The target is a polymerase beta nucleotidyltransferase domain-containing protein from Bacteroidales.

Target sequence: MNSILWDKYGLSVANGKRITDILSQFAEVREAILFGSRAKGNYKPGSDVDLAVKGPISKDVLSALLTAFEDSILPYFFDVVIYEHITNKALKEHIDRVGISIYKPFITFS

Starting nanobody, numbered sequentially along the chain: EVQLLESGGGLVQAGDSLRLSCAASGRTVSDLRTGWFRQAPGKEREFVAAIKGKKGRTYYADSVKGRFTISRDNAKNTVYLQMNSLKPEDTAIYYCAARFRSLLGESPFGVRFHYWGQGTQVTVSS

Structure prediction before any mutation:
């Protein structure tokens, strides 16, 4: 069911699945969008995995999600922002322009 | 404020080992995302190794896998890079870098590490 070409973003299929498996542990996460250098294709070894998550996500849930990534075997640093809380206009425009949806467990019509 | 002080660099021969140290102050290293980077003359700074989380998970650049080991000593508040089987290609200034986990995470364009040491020179002769 996963049609994402993980290698395009410098991620293995196995690590991509681990990322989505972690995200699936948090019902509040309705979508996750990869952004930054990996989404643009100019990542380097050691580049962060930058995620914008959408949903009714509290600070406690965000902290728990970050902890799950940090304690995992994934060989990356993760930066995670809550999309609805972004106040930096340039960041939001970047995500809207280049962001890649990597996790959306439900299709929503709005 | 977090301060990082590298030590342990030097001149060695190919095949030798060195251990670099990065002493941190201002914060407990187990609360930091810490990594080693290096910069050879005329090249961009490149990632070498990182240690993260309270469990101390580690990962490495492909060019150093199996030869270098990053570790952490919480009692000494210090991160180490053990470098074995050194090659002339490993010659560089080695930097320790650290950052906090940010709940707000809003760096629009890419400061991944907020704190850097001054660097320590490693020179590997053939």
């Amino acid at each position: 069911m996963n049609s994402i070409l993980w290698d395009k973003y410098g991620l293995s299929v196995a690590n991509g699945k681990r990322i989505t498996d972690i995200l699936s542990q948090f019902a509040e996460v309705r979508e996750a969008i990869l952004f930054g250098s990996r989404a643009k294709g100019n990542y380097k070894p050691g580049s962060d995995v930058d995620l914008a998550v959408k949903g009714p996500i509290s600070k406690d849930v965000l902290s728990a999600l970050l902890t799950a990534f940090e304690d995992s075997i994934l060989p990356y640093f993760f930066d995670v922002v809550i999309y609805e809380h972004i106040t930096n206009k340039a960041l939001k425009e970047h995500i809207d322009r280049v962001g890649i949806s990597i996790y959306k467990p439900f299709i929503t019509f709005s | 404020e977090v301060q990082l002080l590298e030590s342990g660099g030097g001149l060695v021969q190919a095949g030798d080992s060195l251990r670099l140290s990065c002493a941190a102050s201002g914060r407990t290293v187990s609360d930091l995302r810490t990594g080693w980077f290096r910069q050879a003359p005329g090249k961009e700074r490149e990632f070498v190794a990182a240690i993260k989380g309270k469990k101390g998970r580690t990962y490495y650049a492909d060019s150093v896998k199996g030869r270098f080991t990053i570790s952490r000593d919480n009692a000494k508040n210090t991160v180490y890079l053990q470098m074995n089987s050194l090659k002339p290609e490993d010659t560089a200034i080695y930097y320790c870098a650290a950052r906090f986990r940010s709940l707000l995470g809003e760096s629009p364009f890419g400061v991944r590490f907020h704190y850097w040491g001054q660097g320590t020179q490693v020179t590997v002769s053939s």

Every structure and every effect on binding described here is computed rather than measured.

The first step is p.Arg57Tyr/p.Leu103Phe/p.Glu106Asp. In the binder's CDR2, Arg57 lies against target Asp71 and Ser72 and hydrogen-bonds to the Asp71 backbone, while CDR3 residues Leu103 and Glu106 only graze the target. The modelled interface improves, and this design becomes the template. Tyr57 gives up the hydrogen bond but reaches target Ile73, Phe103 settles against target Leu62 and Leu66, and Asp106 makes no lasting contact. Extra nonpolar contact is a plausible cause, though no single mutation can be credited.

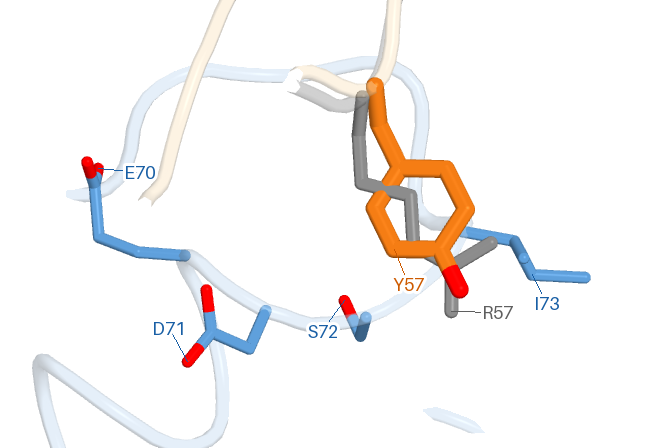
p.Arg57Tyr beside target Asp71, Ser72 and Ile73, with the old side chain gray, the new one orange and target residues blue. Each close-up shows one of several predicted models, with close polar atoms joined by dashes; the description keeps to bonds found in a majority of the models.

Next comes p.Phe109Trp/p.Arg112Lys in CDR3. Phe109 rests on target Leu91, and Arg112 forms salt bridges with the target's acidic cluster of Asp48, Asp50 and Asp79. The variant ranks lower and is dropped. Lys112 keeps all three bridges and Trp109 adds target His94, while binder Lys52 loses a hydrogen bond to the target's Tyr76 backbone. These small shifts do not clearly explain the result.

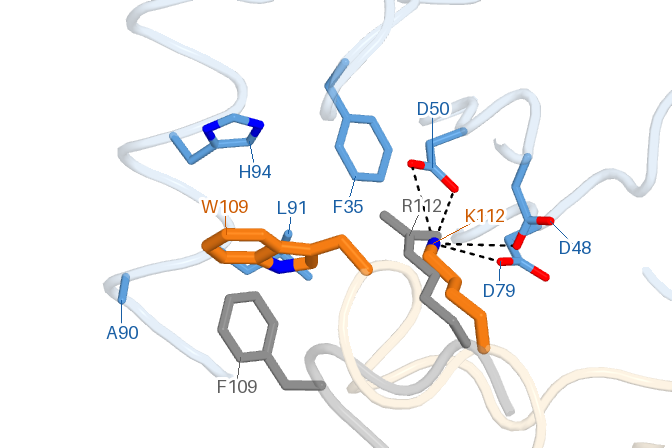
p.Phe109Trp/p.Arg112Lys with target Asp48, Asp50, Asp79, Leu91 and His94.

With p.Arg112Asp, the same arginine that bridges the three target aspartates is changed on its own. Predicted binding is sharply reduced, and the template stays. No reliable docking emerges, probably because a carboxylate facing other carboxylates replaces attraction with repulsion.

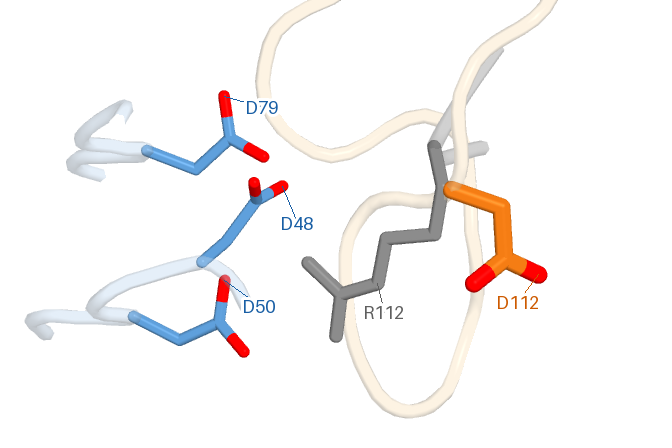
p.Arg112Asp with target Asp48, Asp50 and Asp79.

The following step, p.Arg99Lys/p.Ser107His/p.Arg112Asp, combines that mutation with two more in CDR3. Arg99 pairs with target Asp48 and Asp79, and Ser107 has no stable partner. The combination is expected to hurt and is set aside. This time a complex does form: Lys99 keeps both salt bridges, His107 brushes target Asp79, and Asp112 sits near the like charge of target Asp48. That repulsion is a likely cost, but why the penalty is milder than before is unclear.

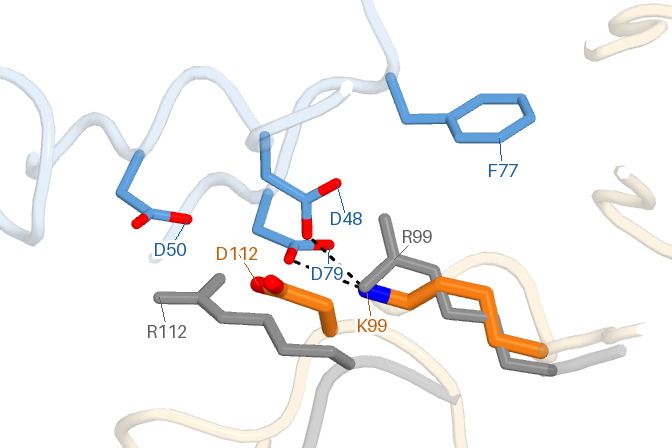
p.Arg99Lys and p.Arg112Asp with target Asp48, Asp50, Phe77 and Asp79.

In p.Tyr59Phe/p.Arg101Tyr/p.Phe103Val, all three old residues touch the target. Tyr59 in CDR2 covers Pro75, Tyr76 and Phe77 and hydrogen-bonds to the Phe77 backbone; in CDR3, Arg101 hydrogen-bonds to Thr67 and Phe103 leans on Leu62 and Leu66. Predicted binding is essentially unchanged, so the template is retained. Phe59 preserves the ring packing without the hydrogen bond, while Tyr101 and Val103 make almost no contact. The lost interactions seem dispensable here, unless opposing effects cancel.

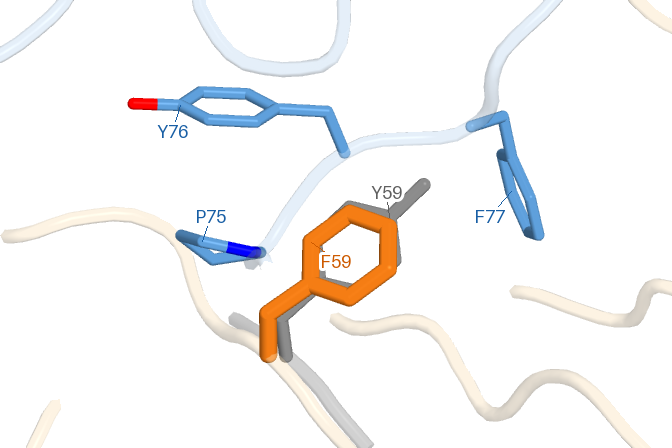
p.Tyr59Phe with target Pro75, Tyr76 and Phe77.

Two arginines enter with p.Lys55Arg/p.Gly105Arg. Lys55 in CDR2 only skims target Asp71, and Gly105 in CDR3 has no consistent contact. The design is predicted to bind worse and is not kept. Neither arginine finds a salt bridge. Nearby, binder Phe109 leaves target Leu91 as Asp106 and Pro108 pick up target Asn88 and His94, which suggests that CDR3 shifts without net benefit.

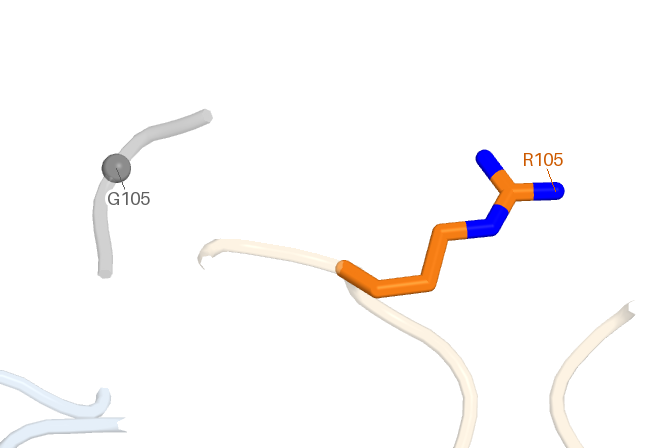
p.Gly105Arg, with the old binder laid onto the new pose and no target residue near enough to draw.

The single mutation p.Gly53Val alters a CDR2 glycine that lies just within reach of target Glu70 and Asp71. It is expected to help, and the variant takes over as template. Val53 presses against Glu70 and hydrogen-bonds to it through its own backbone. Binder Lys52 and Lys54 each lose a hydrogen bond, so the gain probably comes from a snugger fit at the end of the target helix, perhaps aided by a less flexible loop.

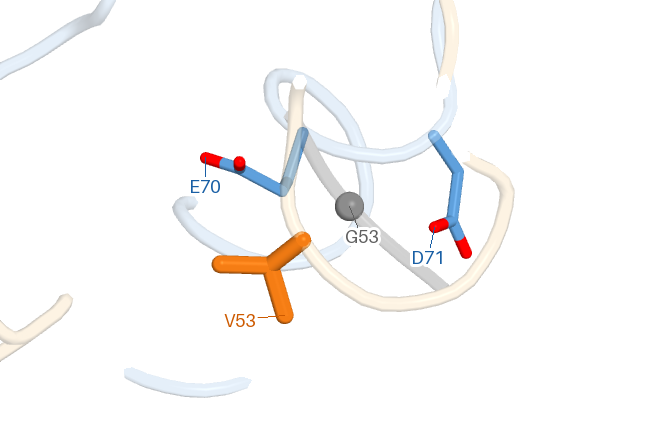
p.Gly53Val with target Glu70 and Asp71.

On this template, p.Lys55Arg/p.Tyr57His/p.Gly105Arg revisits the two arginines and adds a histidine. Lys55 now rests on target Asp71, Tyr57 spans target Asp71, Ser72 and Ile73, and Gly105 lightly touches target Val81 and Leu91. The design ranks higher, and all three mutations are carried forward. His57 keeps the tyrosine's packing and restores the hydrogen bond to the Asp71 backbone. Arg55 contacts Asp71 much as lysine did, and Arg105 has no fixed partner. The histidine is a tempting explanation, but Val53 has also arrived since the arginines were first tried.

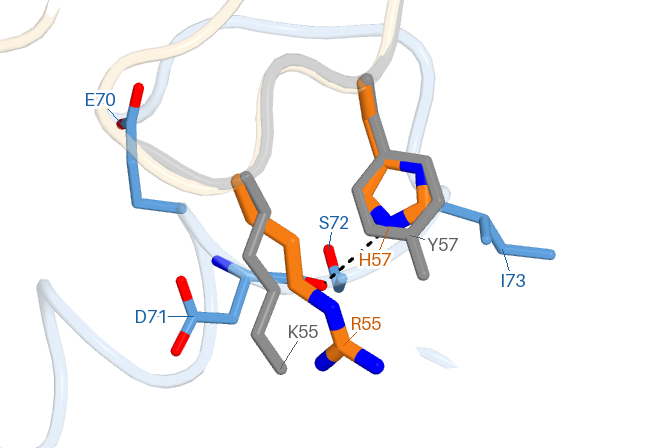
p.Lys55Arg and p.Tyr57His with target Glu70, Asp71, Ser72 and Ile73.

The next step is p.Lys52Val/p.Leu104Met/p.Phe113Leu. Lys52 in CDR2 hydrogen-bonds to the backbone of target Phe69, Ser72 and Leu74 and lies along Glu70 and Phe77. In CDR3, Phe113 also contacts target Phe77, while Leu104 hardly reaches target Leu62. The modelled interface deteriorates badly, leaving the template as it is. No dependable pose remains to inspect. Valine cannot donate to backbone carbonyls as a lysine amine does, which makes position 52 the leading suspect, although the smaller residue at 113 may contribute.

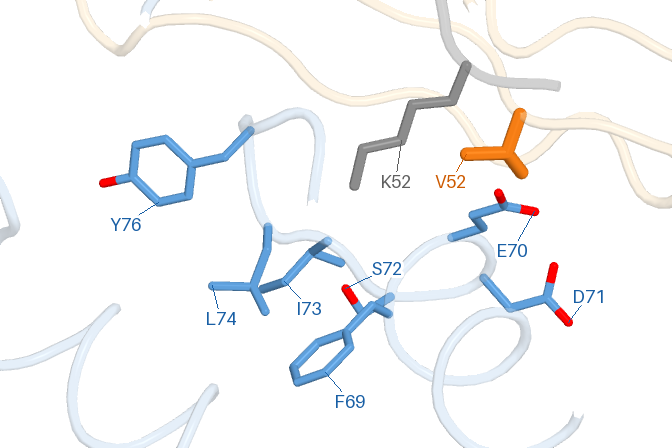
p.Lys52Val with the target segment from Phe69 to Leu74, and Tyr76.

With p.Arg112Pro the run returns to binder Arg112, whose salt bridge is now to target Asp48 alone. This design ranks far lower and is discarded, with no well-defined binding mode. Proline removes the positive charge and restricts the backbone, and either could unsettle CDR3.

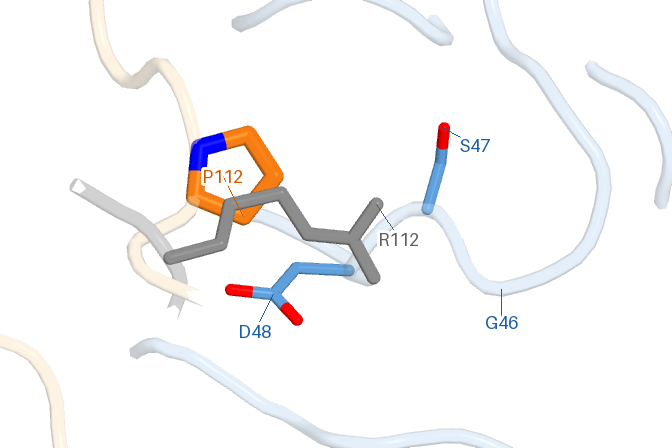
p.Arg112Pro with target Gly46, Ser47 and Asp48.

In CDR1, p.Arg33Leu replaces an arginine that bridges target Glu70 and Asp79, hydrogen-bonds to the Phe78 backbone and lies against Phe77. The variant is predicted to bind much worse, so the template keeps Arg33. The binder can no longer be placed with confidence. Leucine offers nonpolar surface but none of the polar interactions, which apparently matter greatly.

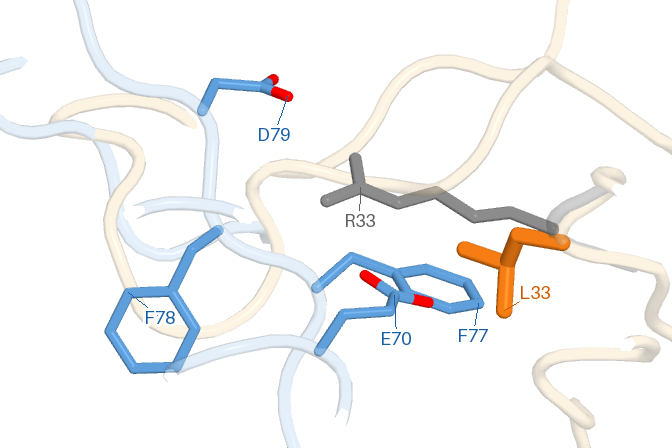
p.Arg33Leu laid onto the earlier design's pose, with target Glu70, Phe77, Phe78 and Asp79.

Then comes p.Tyr59Lys/p.Arg101Phe/p.Ser107Gly. Tyr59 sits on target Pro75 to Phe77, Arg101 contacts target Leu66 and Thr67, and Ser107 is only loosely near target Asn88 and Leu91. Predicted binding falls steeply, and the template is unaffected. There is no trustworthy complex to examine. Since phenylalanine at 59 and an aromatic at 101 were tolerated together earlier, the likeliest cause is trading the ring at 59 for a flexible, charged chain, though that change is not isolated.

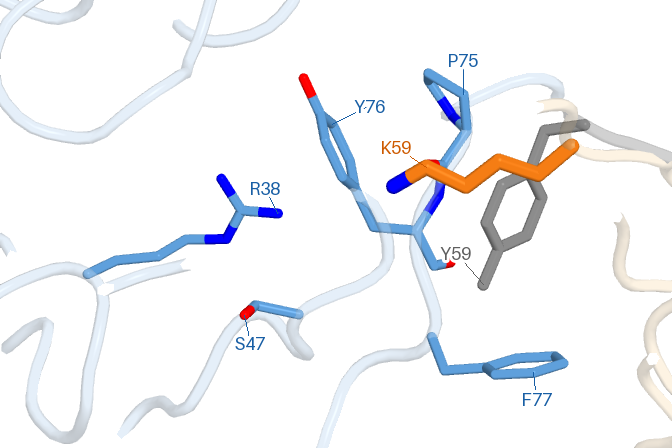
p.Tyr59Lys laid onto the earlier design's pose, with target Arg38, Ser47, Pro75, Tyr76 and Phe77.

The step p.Arg33His/p.Arg99Leu/p.Ser102Thr changes two arginines that share target Asp79, with Arg33 also bridging to Glu70 and Arg99 to Asp48. Ser102 in CDR3 makes only glancing contacts. The set is expected to hurt severely and is not adopted. Its docking is uncertain, plausibly because a short, mostly neutral histidine and a leucine leave the target's carboxylates without these partners.

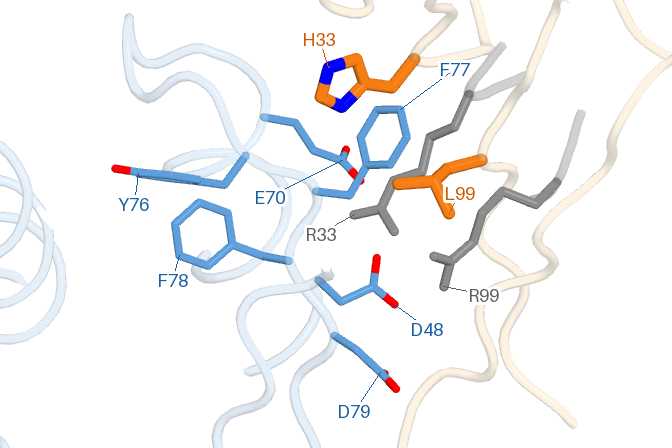
p.Arg33His and p.Arg99Leu with target Asp48, Glu70, Phe77 and Asp79.

With p.Arg33Phe, an aromatic ring replaces the arginine that spans target Glu70, Phe77, Phe78 and Asp79. The design ranks much lower, and the template stands. Again no convincing pose is found. A ring might have packed with Phe77, but taken with the leucine result, this suggests that hydrophobic bulk cannot substitute for arginine's charge and hydrogen bonding.

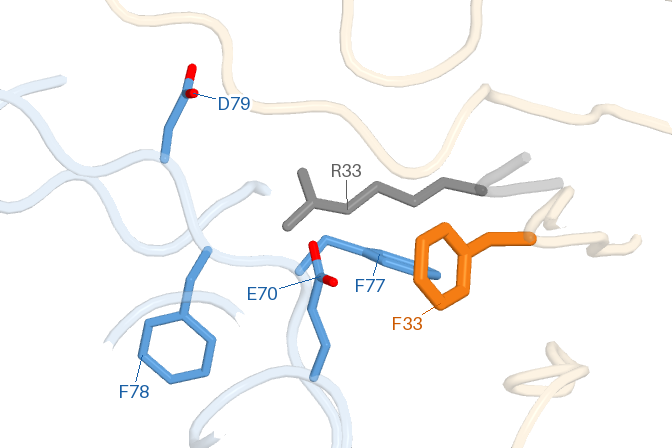
p.Arg33Phe with target Glu70, Phe77, Phe78 and Asp79.

Both mutations of p.Ile51Val/p.Tyr59Phe lie in CDR2. Ile51 scarcely touches target Phe77, while Tyr59 covers Pro75 to Phe77 and bonds to the Phe77 backbone. Predicted binding is improved, giving a new template. Val51 stays peripheral, and Phe59 again keeps the packing without the hydrogen bond. The larger change is in CDR3, where Arg105 now forms a salt bridge with target Asp50 and lies against Phe35 and Val81, while binder Pro108 and Phe109 release target Leu91. This rearrangement may underlie the gain, but the contacts do not show how the mutations bring it about.

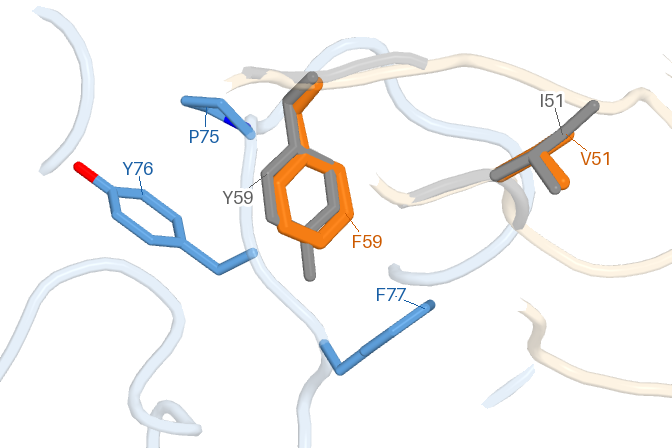
p.Ile51Val/p.Tyr59Phe with target Pro75, Tyr76 and Phe77.

In CDR3, p.Arg99Gln/p.Asp106Pro/p.Ser107Ala alters Arg99, which pairs with target Asp48, Asp106, whose backbone hydrogen-bonds to target Asn88, and Ser107, which grazes target Leu91. The modelled interface deteriorates, and the template is kept. None of the new residues holds a contact, and binder Arg105 loses target Phe35 and Asp50, although Arg112 gains contacts with target Gly46 and Asp48. Losing a positive charge and reshaping the loop with proline could both contribute.

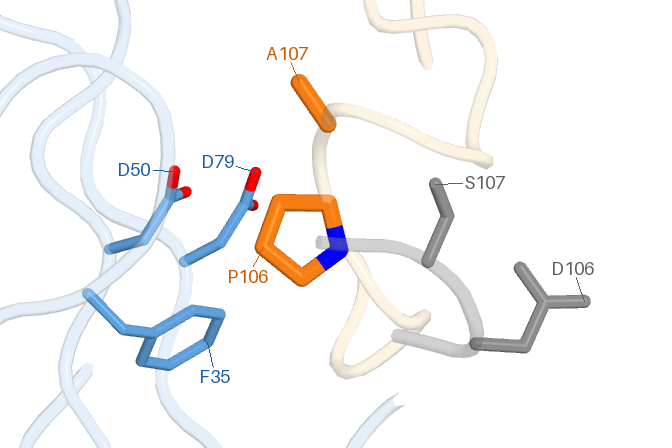
p.Asp106Pro and p.Ser107Ala, with the old binder laid onto the new pose, and target Phe35, Asp50 and Asp79.

The best design is therefore the template produced by p.Ile51Val/p.Tyr59Phe. It ranks far higher than the starting nanobody, and its interface is predicted with confidence.

Final sequence: EVQLLESGGGLVQAGDSLRLSCAASGRTVSDLRTGWFRQAPGKEREFVAAVKVKRGHTFYADSVKGRFTISRDNAKNTVYLQMNSLKPEDTAIYYCAARFRSFLRDSPFGVRFHYWGQGTQVTVSS

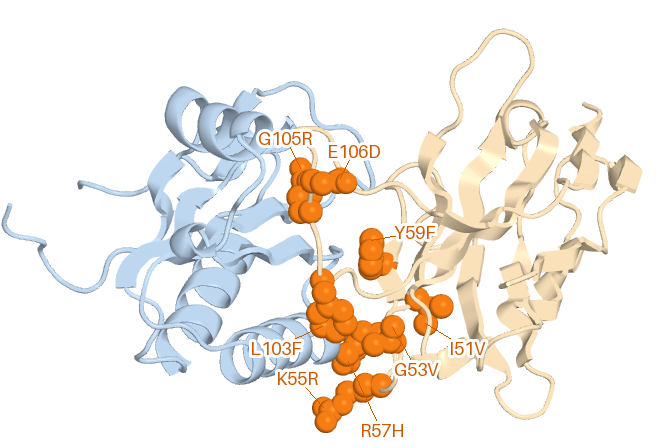
The whole final complex, with the target pale blue, the binder pale orange and side chains that differ from the start as orange spheres.

The predictions favor a binder that brings positive charge to the target's Asp48, Asp50, Glu70 and Asp79. Binder Arg33 has the strongest support, since every design replacing it ranks far lower, and Arg99 and Arg105 supply further salt bridges. Arg112 is also worth keeping: it has no steady contact in the final model, yet every design that changes it ranks lower.

Along the target's stretch from Phe69 to Phe77, the models favor hydrogen bonds to exposed backbone combined with close packing. On the binder, that means lysine at 52, valine rather than glycine at 53, and a ring at 57, where histidine can both pack and hydrogen-bond. Position 59 suits an aromatic ring, with the hydroxyl optional, and it joins Ala50 and Phe113 around target Phe77. Contacts from binder positions 101 and 103 appear more negotiable.

The changes the predictions argue against are nonpolar residues at 33 and an acid or proline at 112. On the weaker evidence of combined mutations, they also disfavor removing the charge at 52 or 99, or the ring at 59.